# Redesigning a Two-Helix Minibinder Against a PH Domain-Containing Protein

The target is a PH domain-containing protein from Mesangiospermae; the sequence shown may be one domain of it.

Target sequence: MAPPAIRQPTYRILCKAGEESFSLAARDGKVCLVRTDRDDDTQHWIKDMKYSIRVKDEEGYSAMALVNKASGEALKHSLGQSHPVLLTRYNPNTLDESVLWTESRDVGEGYRCIRMVNNIYLNFDALHGDKDHGGVRDGTTLILWEWTEGDNQRWKIVAWCKFFYSISCACHVLY

Starting binder sequence: RSRDLRRRIRQLRKRLRFLYASIQEAIREDRDGDREDRDLIRQLIRLFIRVLQEYIRARRELRRQ

A model of the two together, with the target as the first chain:
């Protein structure tokens, strides 16, 4: 007896430096911030928590894969500091640590760092997205970098509000 | 550098502890020898071995410094 089919929720990944104007997307095989458009499936991500109970980072936080709705590709660890986060074919039945990430504790206002599961000292960084470099713009590359406390390293993974069925409903979050 | 290497060794040790616990729990929960559960256990063991190998290499490198 299977439960009724429930549409898998999708998530928006955003950076404090871009706030509501920009969202993480897969564009032309690259991972970058783009002007937010909820109708653009390349900006929709699936949080795959299949391994969350079994695989933790060194601080004990649970691992997740982040899979692009449009392409089916997962965010993959970069080649290292300063290198872009990659996209790779995702197989949910294969435990591939290179596509697993964890969220840190809250680093202010609900923002968190998103880190490699096997090296929490490398986290998401919107390249040149800090104020000294002019901020996030369309096409800003996602790289990995050491924690600098900058707004370009503070992230949220939030459900896209389905405009649902009740306009008065704030984003009551999906389970 | 030996400072970075010691930090990595501590990280790897913590990862090994978590993986060991996860493997033990997965074995306990494998009630009927379900193929999917056994496959998960095999994959966790492979990951544990990879992390253990990295730990051993890091310890060896630290001795050289």
């Amino acid at each position: 007896m299977a439960p009724p089919a429930i549409r898998q929720p999708t998530y928006r990944i955003l950076c404090k430096a871009g706030e509501e104007s920009f969202s993480l997307a897969a564009r032309d095989g690259k991972v970058c911030l783009v002007r937010t458009d909820r109708d653009d499936d390349t900006q929709h991500w699936i949080k795959d928590m299949k391994y969350s109970i079994r695989v933790k980072d060194e601080e004990g936080y649970s691992a997740m894969a982040l899979v692009n709705k449009a392409s089916g590709e997962a965010l993959k660890h970069s080649l290292g500091q300063s290198h872009p986060v990659l996209l790779t074919r995702y197989n949910p039945n294969t435990l591939d640590e290179s596509v697993l990430w964890t969220e840190s504790r809250d680093v202010g206002e609900g923002y968190r760092c998103i880190r490699m599961v096997n090296n929490i000292y490398l986290n998401f960084d919107a390249l040149h997205g800090d104020k000294d470099h002019g901020g996030v713009r369309d096409g800003t590359t996602l790289i990995l970098w050491e924690w600098t406390e900058g707004d370009n390293q503070r992230w949220k993974i939030v459900a896209w509000c389905k405009f649902f069925y009740s306009i008065s409903c704030a984003c009551h979050v999906l389970y | 550098r030996s400072r970075d290497l010691r930090r990595r060794i501590r990280q790897l040790r913590k990862r090994l502890r978590f993986l060991y616990a996860s493997i033990q729990e997965a074995i306990r929960e494998d009630r009927d020898g379900d193929r999917e559960d056994r496959d998960l256990i095999r994959q966790l063991i492979r990951l544990f071995i990879r992390v253990l190998q990295e730990y051993i290499r890091a310890r060896r490198e630290l001795r050289r410094q």

Every structure here is a computer model and every binding effect is a prediction scored from such models; nothing has been measured.

## 1. p.Arg15Gln and p.Gln43Met

What happens when the parent, here the starting design, loses a charge on helix 1 and a polar side chain on helix 2?

Prediction: the modelled interface deteriorates severely, and the parent stays. In the parent, binder Arg15 forms a salt bridge with target Glu97 and hydrogen-bonds to the backbone of Lys56. Binder Gln43 hydrogen-bonds to the backbone of target Asn93 and Leu95. The mutant has no reliable modelled placement. A likely reason is that neutral Gln cannot replace the salt bridge and Met cannot replace the hydrogen bonds, though the two losses are not separated.

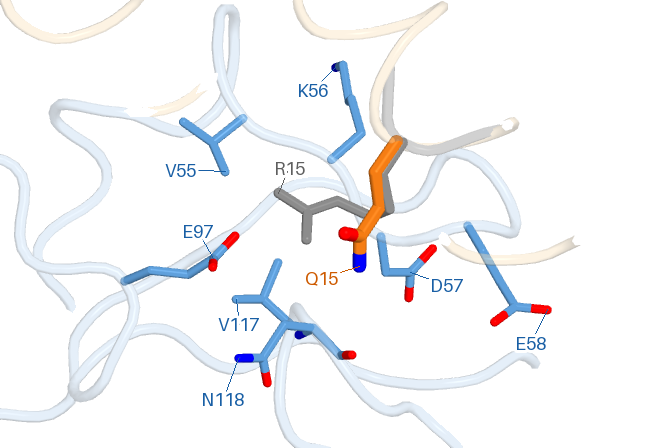
Close-up of p.Arg15Gln laid onto the earlier design's pose, with the old side chain gray, the new one orange and target residues including Lys56, Glu97 and Asn118 blue. The close-ups each come from a single predicted structure, whose polar contacts are dashed; only those that persist from model to model count as bonds in the text.

## 2. p.Glu29Gln and p.Leu47Met

Can the same parent give up an acid on helix 1 while one hydrophobic side chain replaces another on helix 2?

Prediction: this mutant underperforms by a wide margin in silico, so the parent is unchanged. Binder Glu29 forms a salt bridge with target Arg54, while binder Leu47 lies against Leu95 and Glu97. The model no longer docks the mutant with confidence. Loss of the negative charge facing Arg54 may well matter; Leu to Met is the milder change, but the pair cannot be untangled.

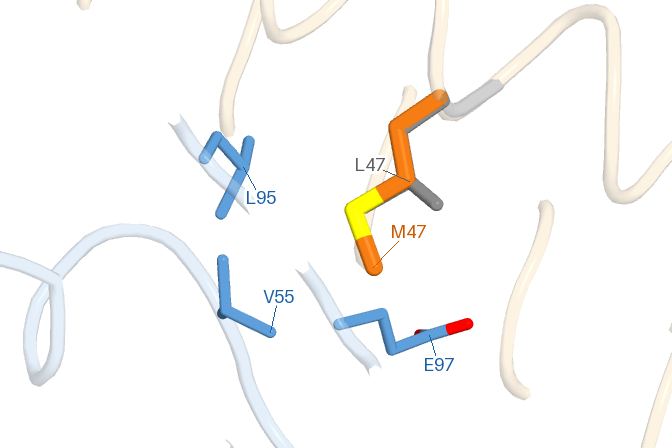
Close-up of p.Leu47Met laid onto the earlier design's pose, with target Val55, Leu95 and Glu97.

## 3. p.Leu40Glu

Does a lone acid on helix 2 suit the surface near target Tyr51?

Prediction: binding is predicted to diminish greatly, and the parent stays. Binder Leu40 rests against target Tyr51, and the mutant yields no dependable pose in which to see what Glu does instead. Putting a charge where a hydrophobic side chain met an aromatic ring is a plausible cause. This mutation is tested alone, so the result belongs to it, at least in this parent.

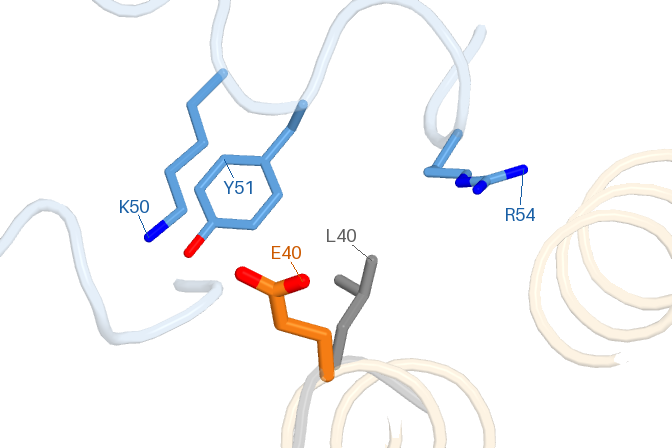
Close-up of p.Leu40Glu laid onto the earlier design's pose, with target Lys50, Tyr51 and Arg54.

## 4. p.Ser22Gly

What if helix 1 loses the small hydroxyl side chain that faces target Arg54?

Prediction: the mutant outperforms the parent in silico and becomes the new parent. Binder Ser22 hydrogen-bonds to the backbone of Arg54; Gly22 gives that up and makes only slight contact. Elsewhere, binder Glu36 gains a salt bridge with target Lys50 and contact with Tyr51, while Leu47 loses contact with Leu95. Perhaps the smaller residue lets the binder settle differently, making room for the new charge pair.

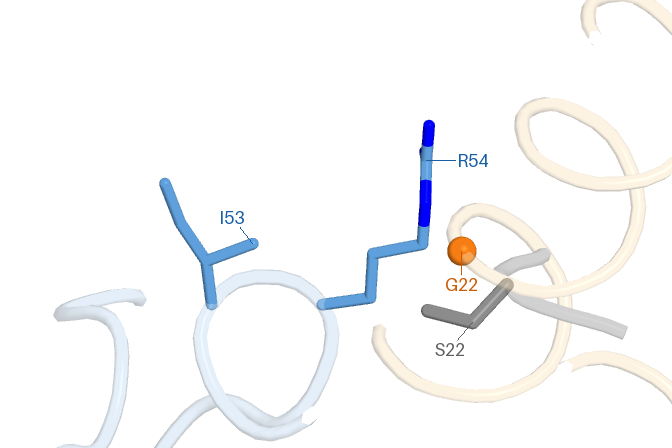
Close-up of p.Ser22Gly, with target Ile53 and Arg54.

## 5. p.Gln11Met and p.Asp39Asn

Can helix 1 trade a polar side chain for a hydrophobic one while helix 2 trades an acid for its neutral amide?

Prediction: the modelled interface improves, and both mutations pass into the new parent. Binder Met11 still lies against target Glu58 but loses Gln11's hydrogen bonds to Glu58 and the Asn118 backbone. Asn39, by contrast, gains hydrogen bonds to Tyr51 and the Asn93 backbone, where Asp39 made little contact. Those gains may outweigh the losses, though no mutant isolates either change. One blemish appears: binder Glu54 now sits near target Glu97, which has the same charge.

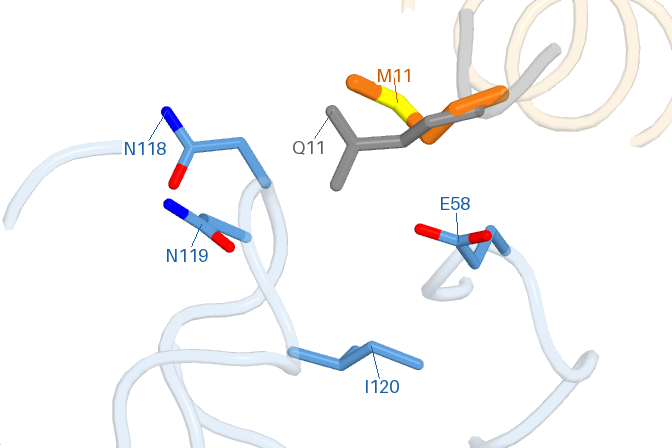
Close-up of p.Gln11Met, with target Glu58, Asn118, Asn119 and Ile120.

## 6. p.Phe18Leu, p.Asn39Tyr and p.Leu47Arg

How does the new parent respond to a smaller hydrophobic residue on helix 1, plus an aromatic and a basic one on helix 2?

Prediction: the triple mutant is predicted to diminish binding drastically, so none of it is kept. In the parent, Phe18 covers target Lys56, Glu58 and Gly60, Asn39 hydrogen-bonds to Tyr51 and the Asn93 backbone, and Leu47 touches Val55 and Glu97. The mutant's pose is too uncertain to read. Tyr39 may be too bulky to keep the Asn contacts, but any of the three could be responsible.

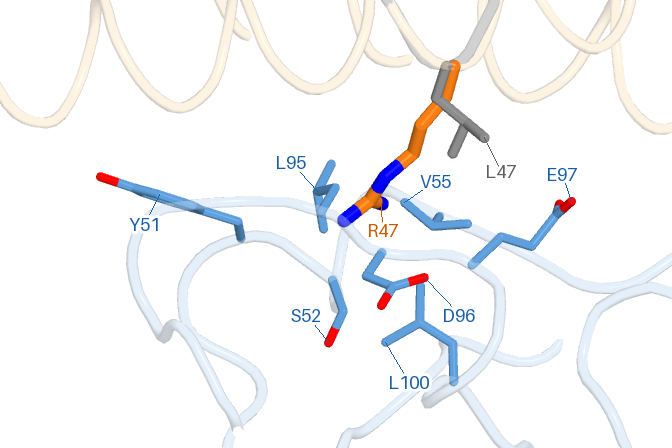
Close-up of p.Leu47Arg laid onto the earlier design's pose, with target residues including Tyr51, Val55, Leu95 and Glu97.

## 7. p.Phe18Tyr and p.Leu40Glu

Does Glu40 fare differently in this later parent, alongside an aromatic swap on helix 1?

Prediction: the modelled interface holds roughly level, and the parent is retained. Tyr18 keeps Phe18's contacts with target Lys56, Glu58 and Gly60, as its similar aromatic ring would suggest. Glu40 still touches Tyr51 and now forms a salt bridge with Arg54. The severe loss seen with Glu40 in the starting design does not recur, so its effect appears to depend on the surrounding sequence.

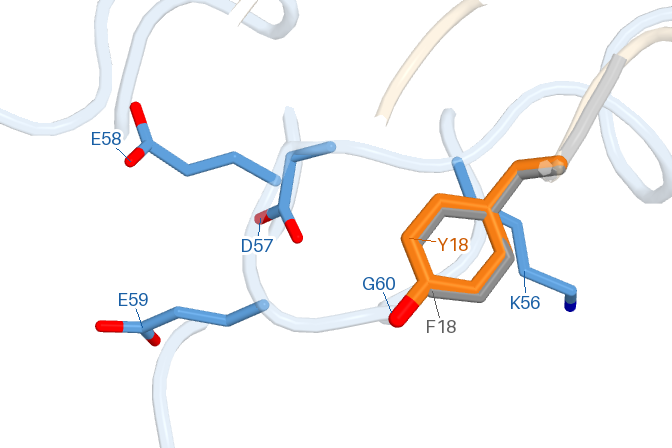
Close-up of p.Phe18Tyr, with target Lys56, Asp57, Glu58, Glu59 and Gly60.

## 8. p.Phe18Ala, p.Leu19Met and p.Glu25Asp

Can helix 1 of that same parent, still carrying Phe18 and Leu40, be trimmed at two positions and altered at a third?

Prediction: the mutant falls far behind in silico, and the parent stands. Ala18 keeps contact with target Lys56 but loses Glu58 and Gly60, consistent with its much smaller side chain. Asp25 retains the salt bridge with Arg54 but not the broader contact, and residue 19 is marginal before and after. On helix 2, Asn39 loses its hydrogen bonds to Tyr51 and the Asn93 backbone. The three mutations share the blame.

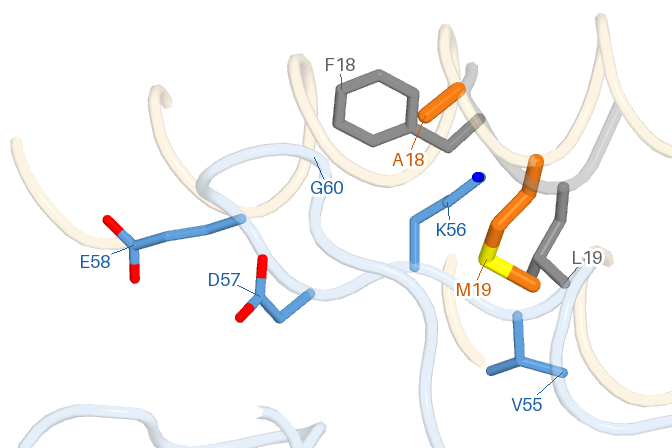
Close-up of p.Phe18Ala and p.Leu19Met, with target Val55, Lys56, Asp57, Glu58 and Gly60.

## 9. p.Phe18Tyr, p.Asp30Ala and p.Leu40Glu

What does replacing a loop acid add to the pair from trial 7?

Prediction: this mutant is predicted to boost binding, and all three mutations enter the new parent. Tyr18 again keeps its predecessor's contacts, and Glu40 adds a salt bridge with target Arg54. Since the pair without p.Asp30Ala only matches the same parent, Ala30 seems to help in this setting. Yet neither Asp30 nor Ala30 steadily touches the target, so the contacts do not explain how.

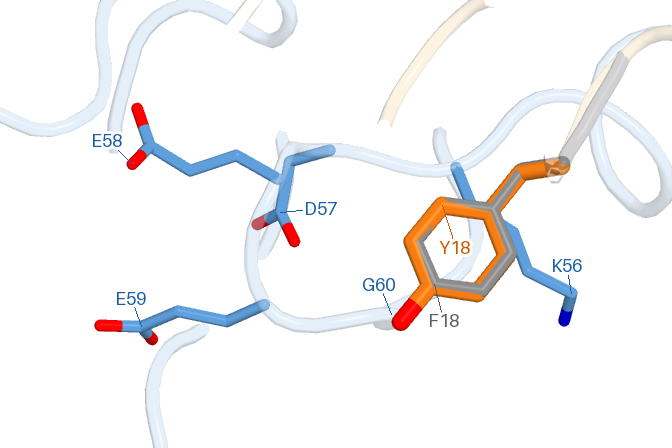
Close-up of p.Phe18Tyr, with target Lys56, Asp57, Glu58, Glu59 and Gly60.

## 10. p.Leu44Phe

Will helix 2 accept a larger, aromatic side chain next to target Leu95?

Prediction: the modelled interface deteriorates badly, and the parent stays. Binder Leu44 touches target Arg54 and Leu95; Phe44 touches Arg54 and Val55 instead. Asn39 also loses its contact with Tyr51 and its hydrogen bond to the Asn93 backbone. The added bulk probably disturbs the fit of helix 2, and because this is a single mutation, the drop is its own.

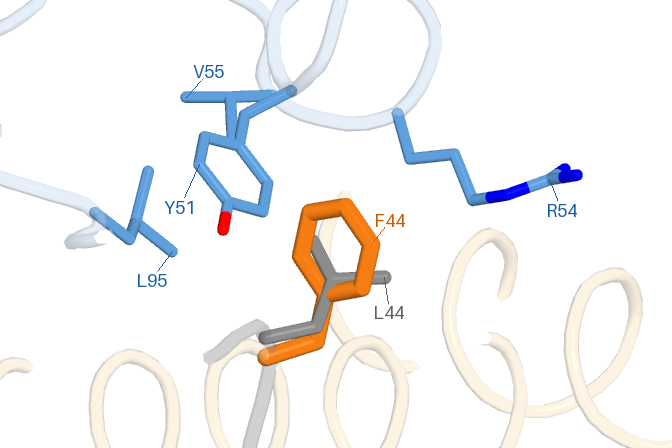
Close-up of p.Leu44Phe, with target Tyr51, Arg54, Val55 and Leu95.

## 11. p.Glu40Ala

How much does the parent depend on the acid at position 40?

Prediction: little changes in silico, and the parent keeps its place. Glu40 contacts target Tyr51 and Arg54 and forms a salt bridge with Arg54; Ala40 retains only the Tyr51 contact. Binder Glu25 and Glu29 also pair with Arg54, which may make a third acid dispensable.

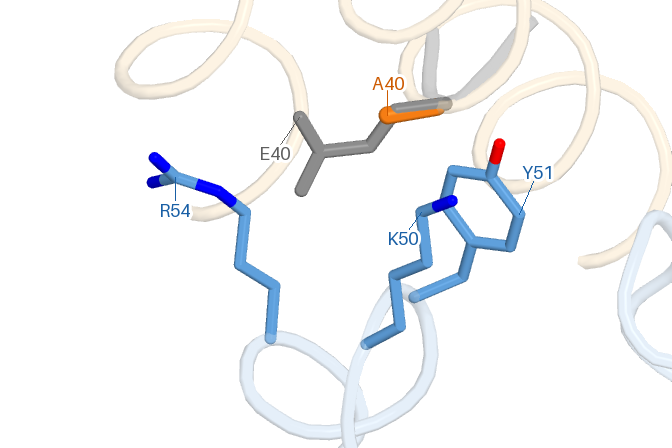
Close-up of p.Glu40Ala, with target Lys50, Tyr51 and Arg54.

## 12. p.Arg7Ile, p.Leu19Tyr and p.Gln43Tyr

Can the parent take two changes on helix 1 together with an aromatic residue at position 43 of helix 2?

Prediction: the mutant underperforms heavily, and the parent remains. Arg7 touches target Tyr121, Leu19 only grazes Val55, and Gln43 contacts Tyr51, Thr94 and Leu95 while hydrogen-bonding to the Leu95 backbone. No trustworthy arrangement emerges for the mutant. Tyr43 may be too large for Gln43's place, but the combination hides which mutation does the harm.

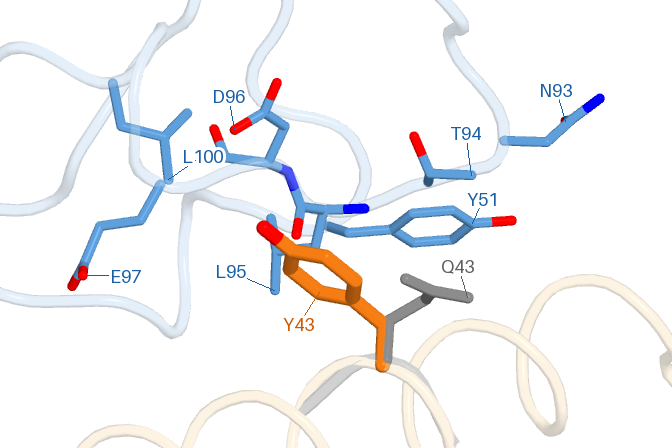
Close-up of p.Gln43Tyr laid onto the earlier design's pose, with target residues including Tyr51, Asn93, Thr94 and Leu95.

## 13. p.Glu25Lys and p.Gln43Met

What follows from reversing a charge on helix 1 and placing Met at position 43 again?

Prediction: binding is predicted to diminish strongly, leaving the parent in place. Binder Glu25 forms a salt bridge with target Arg54; Lys25 would bring positive charge towards positive charge, a probable source of trouble. Met43 also cannot hydrogen-bond to the Leu95 backbone as Gln43 does. The mutant's placement is unreliable, and the two effects remain mixed.

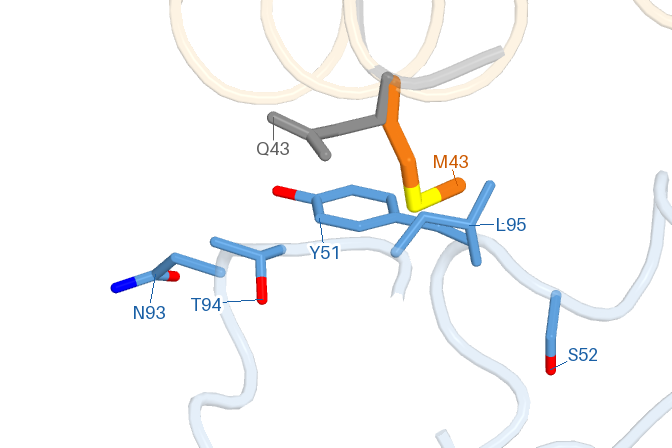
Close-up of p.Gln43Met laid onto the earlier design's pose, with target Tyr51, Ser52, Asn93, Thr94 and Leu95.

## 14. p.Leu44Gly and p.Leu47Met

Can helix 2 do without one leucine side chain while another becomes Met?

Prediction: the modelled interface collapses to a much poorer one, and the parent is kept. Leu44 touches target Arg54 and Leu95, and Leu47 touches Val55 and Glu97. With no confident docking, the replacements' contacts are unknown. Gly44 removes a whole hydrophobic side chain, which is probably costly, but Met47 may contribute.

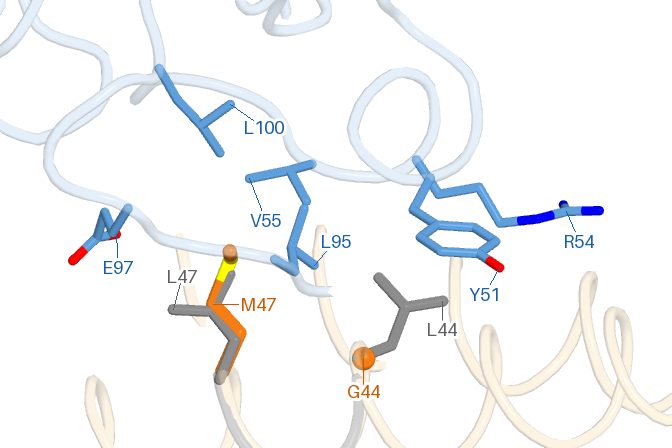
Close-up of p.Leu47Met and p.Leu44Gly laid onto the earlier design's pose, with target residues including Arg54, Val55, Leu95 and Glu97.

## 15. p.Arg7Met

Does the contact with target Tyr121 need a charged side chain on helix 1?

Prediction: the mutant performs about as well as the parent, which is retained. Arg7 lies against Tyr121, whereas Met7 scarcely reaches it. This contact thus seems to contribute little to the predicted binding.

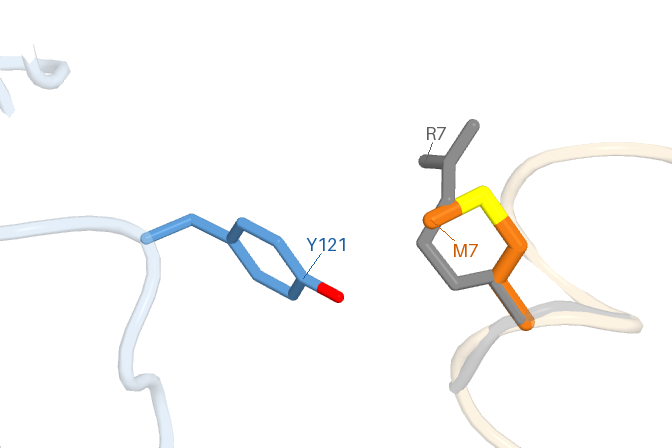
Close-up of p.Arg7Met, with target Tyr121.

## 16. p.Glu25Leu and p.Glu40Arg

What if both helices lose an acid facing target Arg54, one to a neutral residue and one to a basic one?

Prediction: the mutant is far weaker in silico, and the parent stays. Glu25 and Glu40 both form salt bridges with Arg54. Leu25 cannot do so, and Arg40 would probably repel it. The pose is not dependable, and the shares of the two mutations are unresolved.

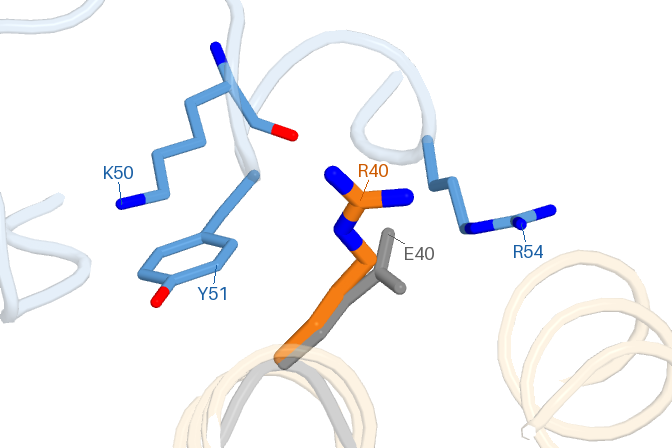
Close-up of p.Glu40Arg laid onto the earlier design's pose, with target Lys50, Tyr51 and Arg54.

## 17. p.Ala26Asn, p.Glu40Ser and p.Leu44Met

Can three positions around target Arg54 change together?

Prediction: the modelled interface worsens greatly, and the parent is not replaced. Ala26, Glu40 and Leu44 all contact Arg54; Glu40 also reaches Tyr51, and Leu44 reaches Leu95. The mutant has no well-defined pose. Since Ala40 is tolerated, loss of the acid alone seems an unlikely culprit, leaving Asn26, Met44 or the combination under suspicion.

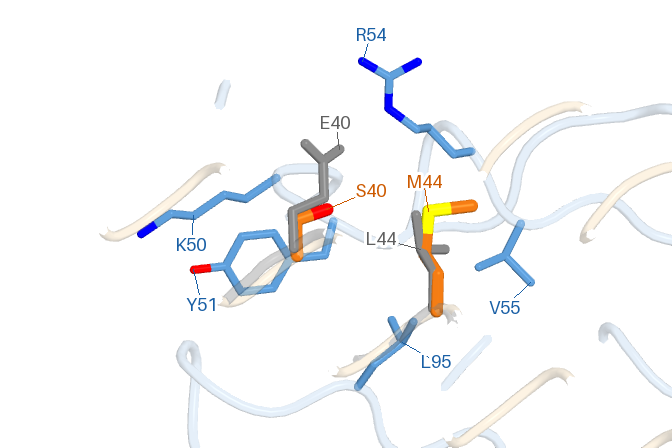
Close-up of p.Leu44Met and p.Glu40Ser laid onto the earlier design's pose, with target Lys50, Tyr51, Arg54, Val55 and Leu95.

## The best design and what this target wants

The overall best is the mutant from trial 9, predicted to bind far better than the starting design. It carries p.Gln11Met, p.Phe18Tyr, p.Ser22Gly, p.Asp30Ala, p.Asp39Asn and p.Leu40Glu.

Final binder sequence: RSRDLRRRIRMLRKRLRYLYAGIQEAIREARDGDREDRNEIRQLIRLFIRVLQEYIRARRELRRQ

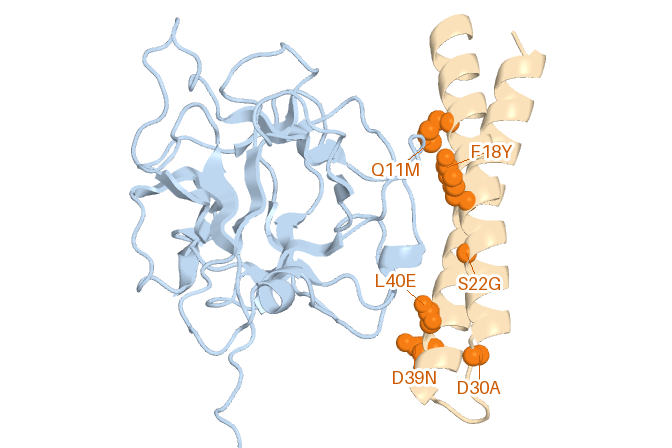
The whole final complex, with the target pale blue, the binder pale orange and the side chains that differ from the start shown as orange spheres.

The predictions favor acids facing target Arg54. Binder Glu25 and Glu29 fill that role, and every mutant that changes either does much worse, though always with other mutations present. Position 40 is more forgiving: Glu and Ala perform alike in the final design, yet Glu fails in the starting one. Arg15 suits target Glu97, but its only replacement is tested alongside another change.

On helix 2, Leu44 is the clearest hydrophobic requirement: Phe alone is damaging, and Gly and Met appear only in failing combinations. Leu47 also looks worth keeping, with less certainty. At position 43, a polar Gln that reaches the target's backbone is favored over Met or Tyr, again only from combinations. Asn39 offers hydrogen bonds to target Tyr51 and the Asn93 backbone, and arrives in a pair that improves the model.

On helix 1, position 18 accepts Phe or Tyr near target Lys56, Glu58 and Gly60, while Leu and Ala occur only in poor mutants. Gly22 is favored by a direct test, and Arg7 can change to Met at little predicted cost. The main things to avoid are positive charge near Arg54, extra negative charge near Glu97, and altered bulk at Leu44. Ala30 is a reminder that a helpful change need not touch the target.